Q: The target is a DUF6074 family protein from Rhizobium, and the sequence shown may be only one domain of it. The binder is a nanobody, a single antibody domain that usually meets its target through three loops, CDR1, CDR2 and CDR3. Both chains are numbered sequentially.

Target: MSTGKHTTIPHLSWPAPECRIIAFPMVKRVRKIRETAVKWLEKPTERSADHYERQVTEAMETGLKKLGLPDSEVGEQIAAFWSAVDREARRLMDAQQWQG
Starting nanobody: QVQLVETGGGSVQAGDSLTLSCAASERIPFNTLMGWYRQVPGKEREPVAALMHAIGYTNYADSVEGRFTISRDNAKNTMYLRMSSLKPEDTAVYYCAATPFLSTGNRFDYWGQGTQVTVSS

A model of the two together, with the target as the first chain:
Amino acid sequence: MSTGKHTTIPHLSWPAPECRIIAFPMVKRVRKIRETAVKWLEKPTERSADHYERQVTEAMETGLKKLGLPDSEVGEQIAAFWSAVDREARRLMDAQQWQG
Amino acid sequence: QVQLVETGGGSVQAGDSLTLSCAASERIPFNTLMGWYRQVPGKEREPVAALMHAIGYTNYADSVEGRFTISRDNAKNTMYLRMSSLKPEDTAVYYCAATPFLSTGNRFDYWGQGTQVTVSS
Repeated sequence: MSTGKHTTIPHLSWPAPECRIIAFPMVKRVRKIRETAVKWLEKPTERSADHYERQVTEAMETGLKKLGLPDSEVGEQIAAFWSAVDREARRLMDAQQWQG
Repeated sequence: QVQLVETGGGSVQAGDSLTLSCAASERIPFNTLMGWYRQVPGKEREPVAALMHAIGYTNYADSVEGRFTISRDNAKNTMYLRMSSLKPEDTAVYYCAATPFLSTGNRFDYWGQGTQVTVSS
């Protein structure tokens, strides 16, 4: 329950962005990256793939801003996530091509 | 059901270039992995090149990298394999193949009937 002005403001003094990133379990981050890559690759049209990308990006932006990250750091985290998704998508294509 | 037809095969001399075409009977989805495979009689079919337009993915067998180029013309529903600096070892039946990306699938769903490429020394 929020209290008056004599208490610590909840959105004050967020840990450094690096600390917040480290707080995410590696297993959950890897799984989300993989799940996103698979869902994106399964979209049958450019329009649906673009829509999915926007949907994921907006959800991440909203969640990161609620954690109090500045806009520049939000952008960096989103870019890093999509770079990781791209790398995973290419890994999945390599596996499909050469393991058949 | 997509049907794939290869054309452009033939007999050439070592060092020549040749371009294979793979035409699809209907529009190929954005998320389709396409590829070229080749087979020498008595040997297993081997991958040559693969392409997925959606992510700009291309990959080549080591034996053809730098000599072969895979590309796709989405408007014509056609994939190409441009082969340059051909060697007698490139002699084979060349097949095009396509599959939608499947999170659980590991094989190509559609195959052409093949086109012969013969390279004389």

How does the starting design sit on the target?

A: The model gives it no placement that can be trusted, so none of its contacts can be named. Everything here, structures and effects alike, is what a structure prediction model expects, and real binding may differ. Each design is compared with the parent, the best design so far, and its substitutions are kept only if it replaces that parent.

Q: The first design combines I55Q and N59L in CDR2 with F101L in CDR3. The old residues have no readable contacts. What happens?

A: The trio is predicted to weaken binding, and the parent stays. The new side chains have no reliable placement either. Gln55 is more polar than Ile55, which may cost hydrophobic contact, but the three changes can't be separated.

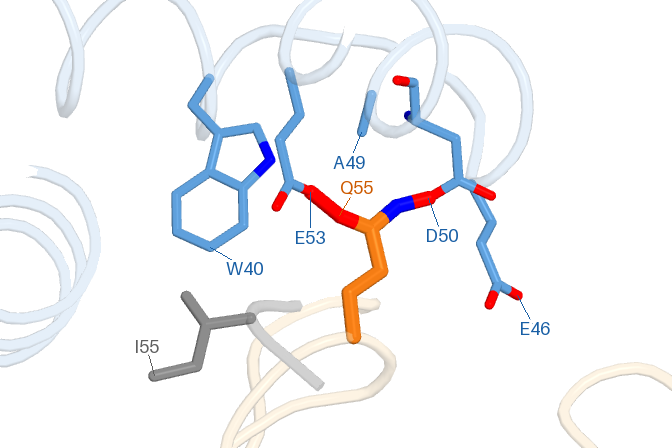
I55Q, with the old side chain in gray, the new one in orange and target residues in blue, including Trp40, Glu46 and Ala49; the old binder is laid onto the new pose. Throughout, dashed lines are the polar contacts of just the one model drawn; some don't hold up in repeat predictions, and the text doesn't count them.

Q: Next come P29T and F30V in CDR1, with G56I in CDR2. Again, the parent shows no dependable contacts for them. Better or worse?

A: This design is disfavored by the calculation, so all three substitutions are dropped. Its own pose is unreliable too. Val30 is smaller than Phe30 and has no aromatic ring, a possible loss, though its two companions may matter as much.

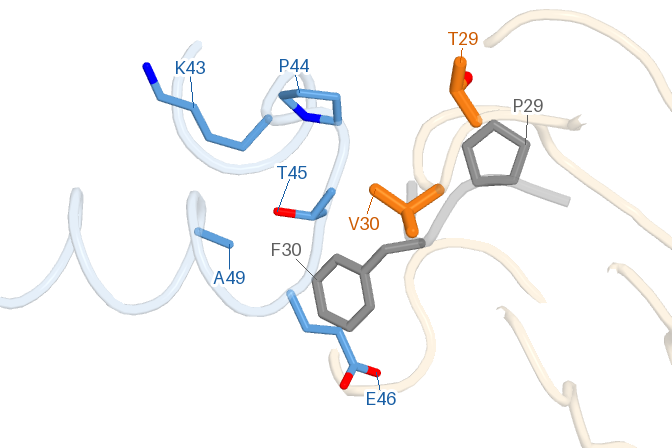
F30V and P29T, with target residues Lys43, Pro44, Thr45, Glu46 and Ala49.

Q: What about F101L with N106M, both in CDR3? What the old pair touches is still unknown.

A: The calculation predicts impaired binding, and the parent is unchanged. No trustworthy contacts appear for Leu101 or Met106. The lost aromatic ring at 101 is one candidate reason, but the pair doesn't isolate it.

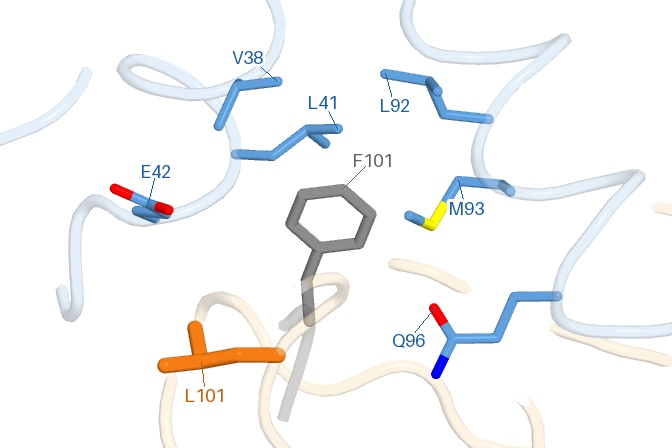
F101L, with target residues including Val38, Leu41, Glu42 and Met93.

Q: Then take F101L by itself. Phe101 still has no contacts that can be read. Does the single change matter?

A: It does: F101L alone is predicted to weaken binding, and Phe101 stays. The contacts don't explain why, since neither pose is dependable. Leucine is smaller than phenylalanine and not aromatic, so this position may favor the ring.

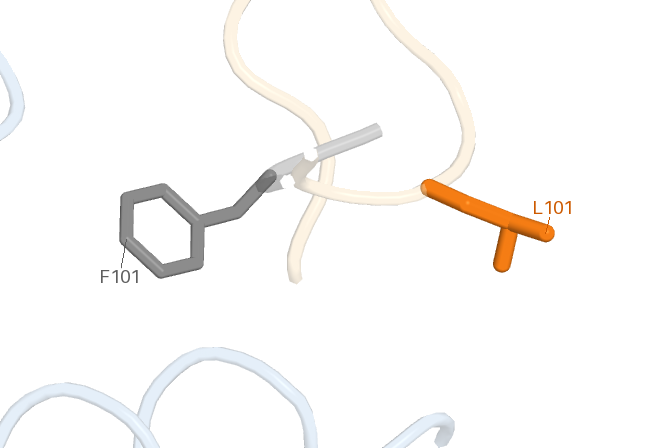
F101L, with the old binder laid onto the new pose and no target residue close enough to be drawn.

Q: Now CDR2 changes at two places, Y57R and N59V. The parent gives no firm contacts for Tyr57 or Asn59. How does that fare?

A: It is disfavored by the calculation, and neither substitution is kept. The new residues can't be placed with confidence. Valine lacks the polar amide of asparagine, which may be a cost, but the effect belongs to the pair.

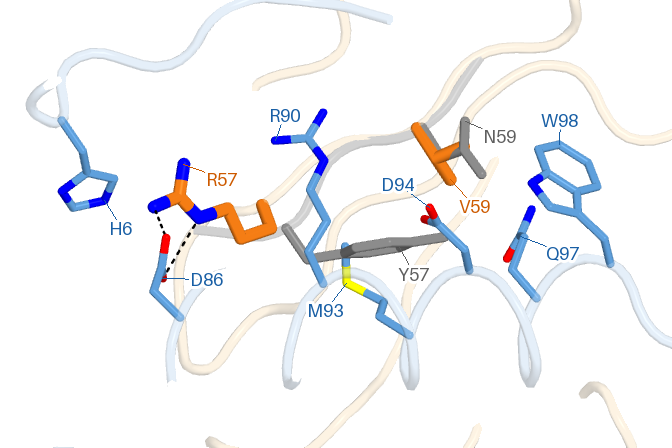
Y57R and N59V, with the old binder laid onto the new pose and target residues including Arg90, Met93, Asp94 and Trp98.

Q: N31E is a lone substitution in CDR1. Asn31 has no established partner in the parent. What does the added charge do?

A: Binding is predicted to be impaired, so Asn31 remains. No reliable contact for Glu31 explains the result. What is certain is that a neutral polar side chain has become a longer, negatively charged one, and that charge may be unwelcome here.

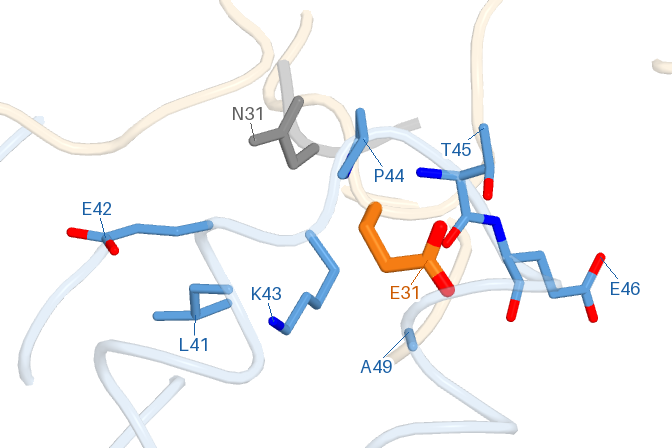
N31E, with target residues including Glu42, Lys43, Pro44 and Glu46.

Q: Suppose F101L is paired with G105S, again in CDR3, where the parent's contacts remain unclear?

A: The pair is predicted to weaken binding, and the parent holds. There are still no dependable contacts to compare. The result agrees with F101L being unfavorable alone; what G105S adds can't be told.

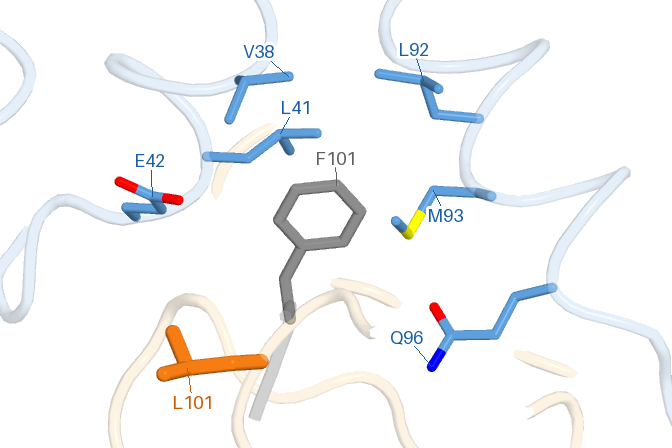
F101L, with target residues including Val38, Leu41, Glu42 and Met93.

Q: The next design has F30L and L33Y in CDR1 plus S103G in CDR3. The old residues have no contacts to cite. Is it an improvement?

A: No, the calculation disfavors it, and the parent carries on. The new pose is no more trustworthy. Gly103 has no side chain and so loses the hydroxyl of Ser103, which may hurt, but blame can't be divided among the three.

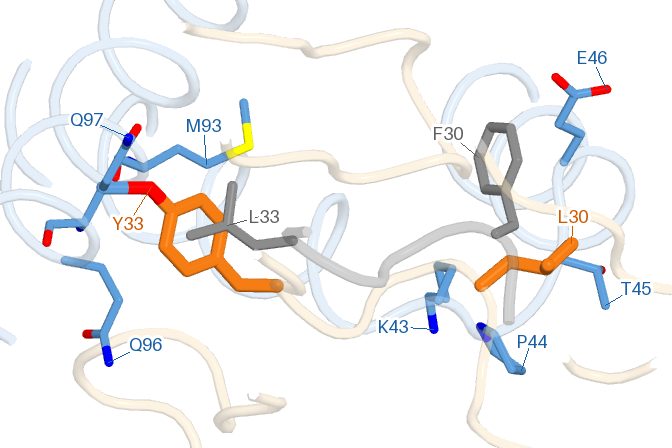
F30L and L33Y, with target residues including Pro44, Thr45, Met93 and Gln96.

Q: What follows from Y57I in CDR2 together with G105N in CDR3? Neither old residue has a known contact.

A: Predicted binding is impaired, and both changes are set aside. Contacts remain unreadable. Isoleucine has neither the aromatic ring nor the hydroxyl of tyrosine, which could be the loss, though G105N may contribute.

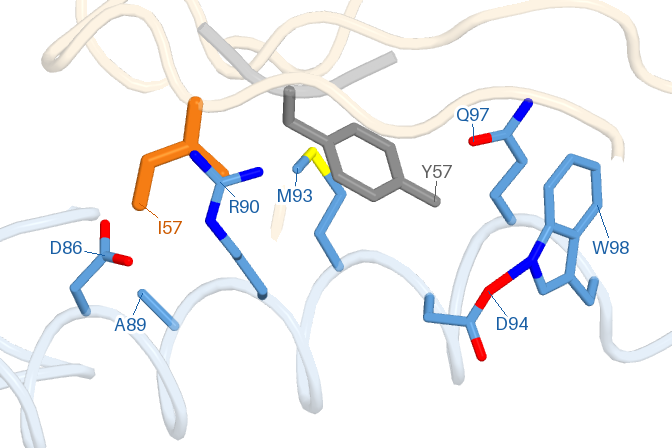
Y57I, with target residues including Arg90, Met93, Asp94 and Trp98.

Q: And N59M in CDR2 with F101S in CDR3? The parent still offers no sure contacts at either position.

A: The calculation comes out against this pair, and the parent is retained. Neither new side chain has a reliable position. Serine is far smaller and more polar than phenylalanine, so hydrophobic contact may be lost, but N59M is changed at the same time.

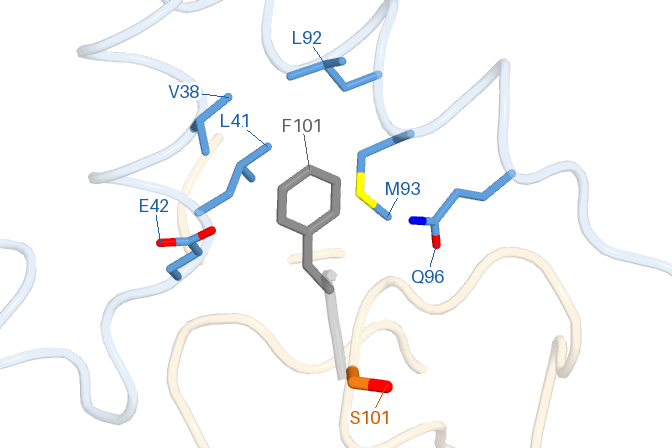
F101S, with target residues including Val38, Leu41, Glu42 and Met93.

Q: Consider L33T in CDR1 with G56Q in CDR2. What the old residues touch is unresolved. Does the design move either way?

A: It is predicted to leave binding about the same, so the parent isn't replaced. Here some contacts can be read, all slight: Thr33 brushes the target's Met93 and Gln97, and Gln56 brushes Arg90. Contacts that light fit a neutral result.

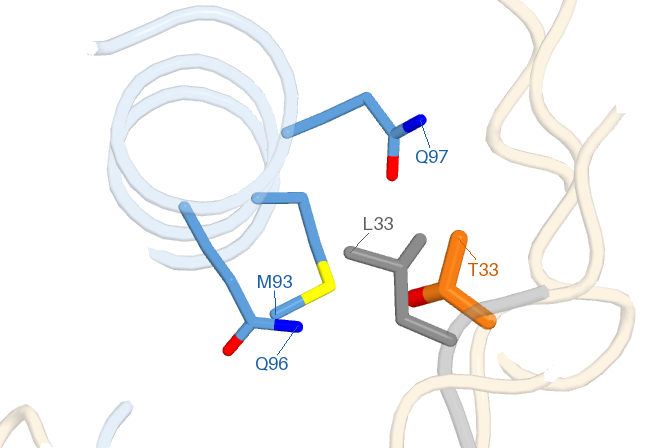
L33T, with target residues Met93, Gln96 and Gln97.

Q: N31D in CDR1 now joins I55L in CDR2. Asn31 and Ile55 have no dependable contacts in the parent. What is the effect?

A: The pair is predicted to weaken binding, and neither change is kept. The pose gives no firm explanation. Asp31 brings a negative charge, as Glu31 did, and that may again be the problem, but I55L could share in it.

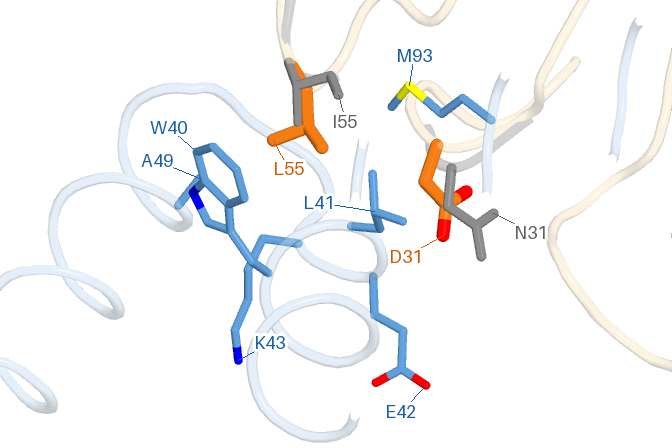
I55L and N31D, with the old binder laid onto the new pose and target residues including Trp40, Glu42 and Lys43.

Q: I55S in CDR2 is combined with T99M in CDR3. Contacts of the old residues are still unknown. Which way does it go?

A: Down: this design is disfavored by the calculation, and the parent stands. Its contacts can't be trusted. Serine is smaller and more polar than isoleucine, a plausible loss of hydrophobic surface, with T99M an equally untested partner.

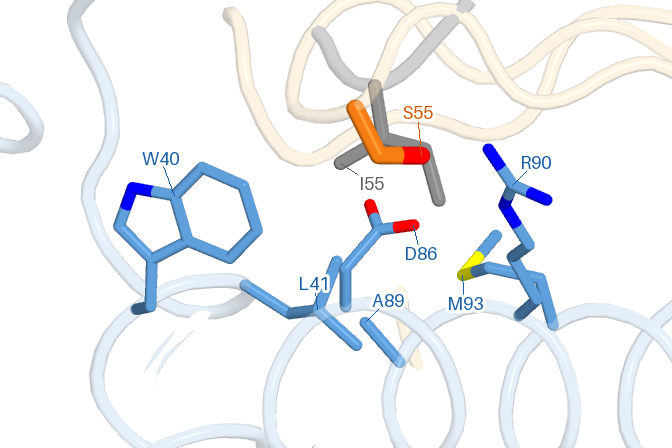
I55S, with target residues including Trp40, Leu41, Ala89 and Arg90.

Q: How about L33Y in CDR1 with T99W and N106T in CDR3? The parent gives no contacts to go by.

A: Binding is predicted to be impaired, and the three substitutions are discarded. No reliable contacts emerge. Two of the new side chains are much bulkier than the old ones and may not fit, but nothing here shows which change matters.

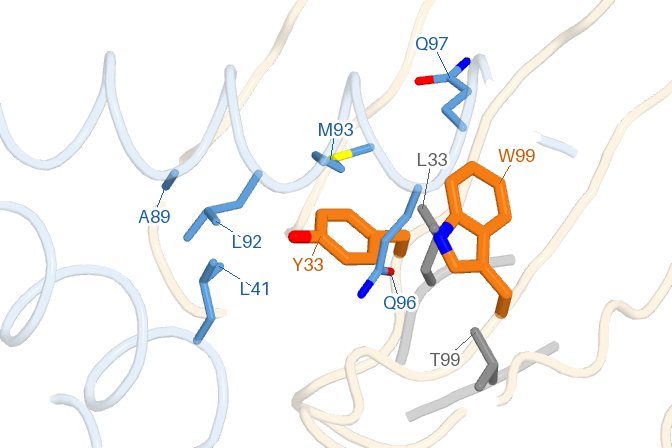
L33Y and T99W, with target residues including Leu41, Leu92, Met93 and Gln96.

Q: P29W in CDR1 is tried with Y57S in CDR2. Neither old residue has a settled contact. Does it help?

A: It is predicted to weaken binding, so Pro29 and Tyr57 remain. The new pose is also unreliable. Serine gives up the aromatic ring of tyrosine, which may matter, though P29W is a large change too.

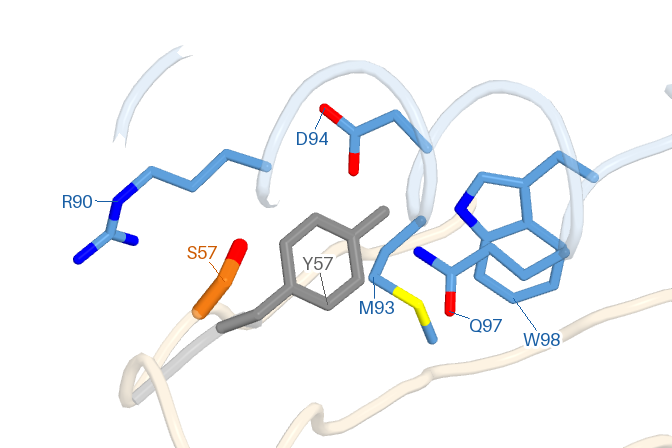
Y57S, with target residues including Arg90, Met93, Asp94 and Trp98.

Q: L102S is a single substitution in CDR3. Leu102 has no readable contact in the parent. What does the smaller, polar side chain do?

A: It is favored by the calculation, and L102S enters the parent. Ser102 makes only a slight contact with the target's Glu42. A polar side chain may suit a charged neighbor better than leucine does, but so light a contact explains little of the gain.

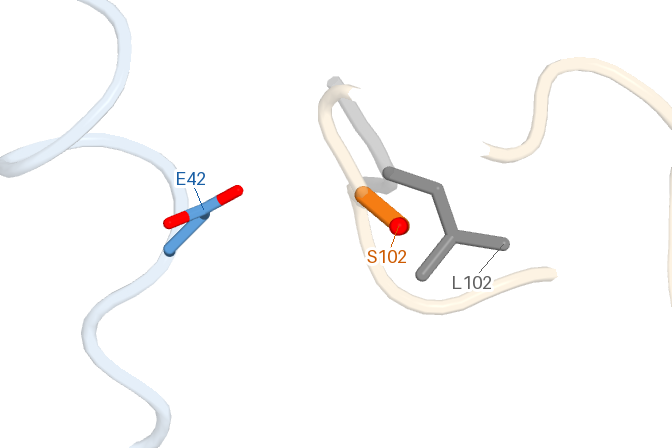
L102S, with target residue Glu42.

Q: With Ser102 in place, contacts in the parent can be read. Phe101 lies against the target's Val38, Leu41, Glu42, Leu92 and Met93; Asn106 lightly meets Gln96 and Gln99; Asp109 has no steady target contact. All three are in CDR3. What do F101L, N106L and D109P do together?

A: They are strongly disfavored, with a large predicted loss of binding, and the parent keeps its own residues. The pose is no longer dependable, so none of the old contacts can be counted on. Losing the aromatic bulk of Phe101 from a largely hydrophobic patch is a likely part of this, but the three changes aren't separated.

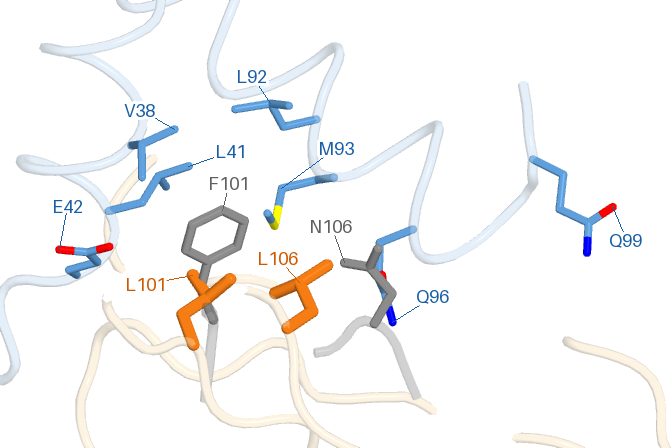
F101L and N106L, with target residues including Leu41, Met93, Gln96 and Gln99.

Q: I28L and P29A in CDR1 are now joined by Y57W in CDR2. In the parent, Ile28 has no steady target contact, Pro29 grazes Pro44, and Tyr57 lies on Met93 and Asp94 with a hydrogen bond to Asp94. Where does this lead?

A: The design is predicted to strengthen binding, and all three substitutions join the parent. Leu28 still has no steady contact, while Ala29 rests more fully on Pro44. Trp57 reaches Arg90, Met93 and Trp98 and keeps a hydrogen bond to Asp94. Elsewhere, Ile55 gains Leu41, and Asn106 gains contact with Gln99, including a backbone-to-backbone hydrogen bond. In exchange, Leu33 loses Gln96, Ala50 loses Gln97 and Met52 loses Leu41. Tryptophan's larger aromatic surface probably helps, though the gain belongs to the trio.

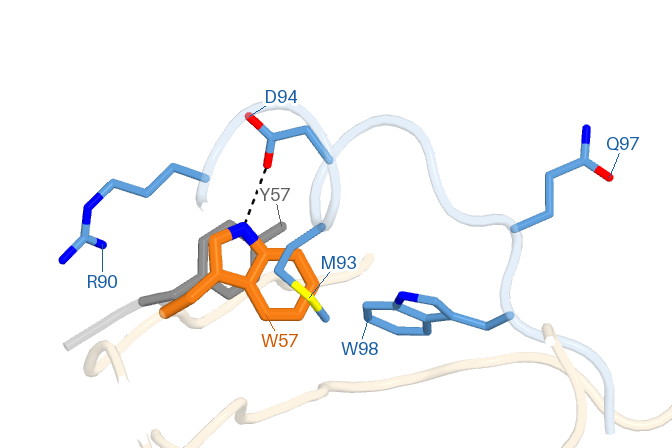
Y57W, with target residues including Arg90, Met93, Asp94 and Trp98.

Q: Next are A54S in CDR2 and N106L in CDR3. Ala54 sits against the target's Trp40; Asn106 rests on Gln99 and shares the backbone hydrogen bond with it. Is giving up the asparagine worthwhile?

A: The pair is predicted to improve binding, and both substitutions are kept. Ser54 still sits against Trp40. Leu106 now lies on Gln96 and Trp98, without the backbone hydrogen bond to Gln99, and the binder's Trp111 loses its contact with the target's Gly100. Hydrophobic contact between Leu106 and Trp98 may outweigh those losses, but A54S hasn't been tested apart from it.

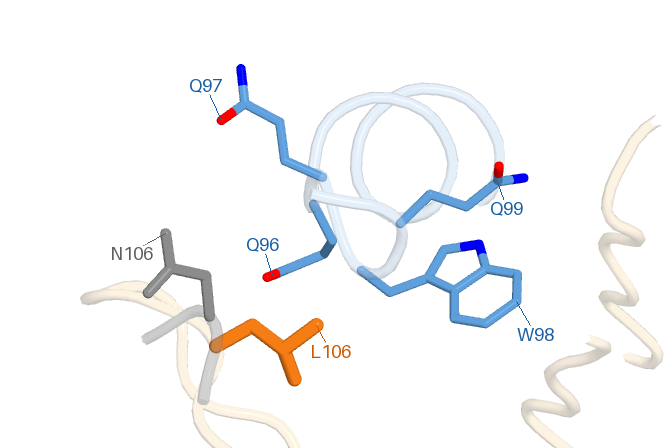
N106L, with target residues Gln96, Gln97, Trp98 and Gln99.

Q: Which design stands as the best overall, and how does it compare with the start?

A: It is this last one, carrying I28L, P29A, A54S, Y57W, L102S and N106L. Its predicted binding is much stronger than that of the starting design, and its interface is modelled with moderate confidence.

Best design: QVQLVETGGGSVQAGDSLTLSCAASERLAFNTLMGWYRQVPGKEREPVAALMHSIGWTNYADSVEGRFTISRDNAKNTMYLRMSSLKPEDTAVYYCAATPFSSTGLRFDYWGQGTQVTVSS

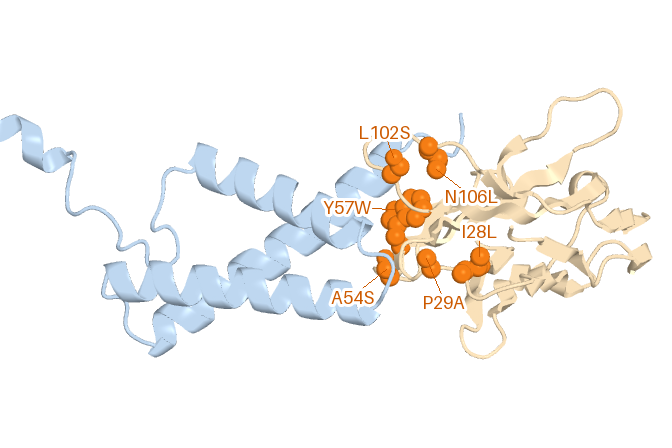
The whole final complex, with the target in pale blue, the binder in pale orange and the side chains that differ from the start as orange spheres.

Q: So what does this target want from a binder?

A: The predictions favor hydrophobic and aromatic side chains over the target's helices, with polar ones at certain points. Phe101 lies on Leu41, Glu42 and Met93, and keeping it is the best-supported lesson: leucine is unfavorable alone, and every combination that replaces Phe101 does worse. Ile55 covers Trp40, Leu41, Ala89 and Arg90; glutamine, serine and leucine all do worse there, though always with partners. Phe30 meets Trp40, Thr45, Glu46 and Ala49, and designs with valine or leucine there also lose.

Position 57 seems to want an aromatic side chain that can also hydrogen-bond to Asp94. Tryptophan is in a favored trio, while arginine, isoleucine and serine appear only in weaker pairs. Leu106 suits Gln96 and Trp98 in the final design, yet the same substitution is in the heavily disfavored trio with F101L and D109P, so its value may depend on its surroundings.

Among the polar positions, Asn59 hydrogen-bonds to Trp98, and designs with leucine, valine or methionine there do worse. The side chain of Asn31 hydrogen-bonds to the backbone of Glu42. Glutamate is unfavorable there alone and aspartate in a pair, perhaps because negative charge is unwelcome near Glu42. Ser103 also hydrogen-bonds to Glu42. Serine at 102 is favored over leucine on its own, and in the final design its backbone hydrogen-bonds to Gln96.

Small residues do well at 29, beside Pro44, and at 54, beside Trp40, though neither is tested alone. What to avoid, then, is trimming Phe101, adding negative charge at 31, and replacing Asn59 with a purely hydrophobic side chain. Bulky changes at 33 or 99 also look unpromising, with less certainty. Most of the unfavorable results come from designs without a dependable pose, so linking them to the final contacts remains an inference.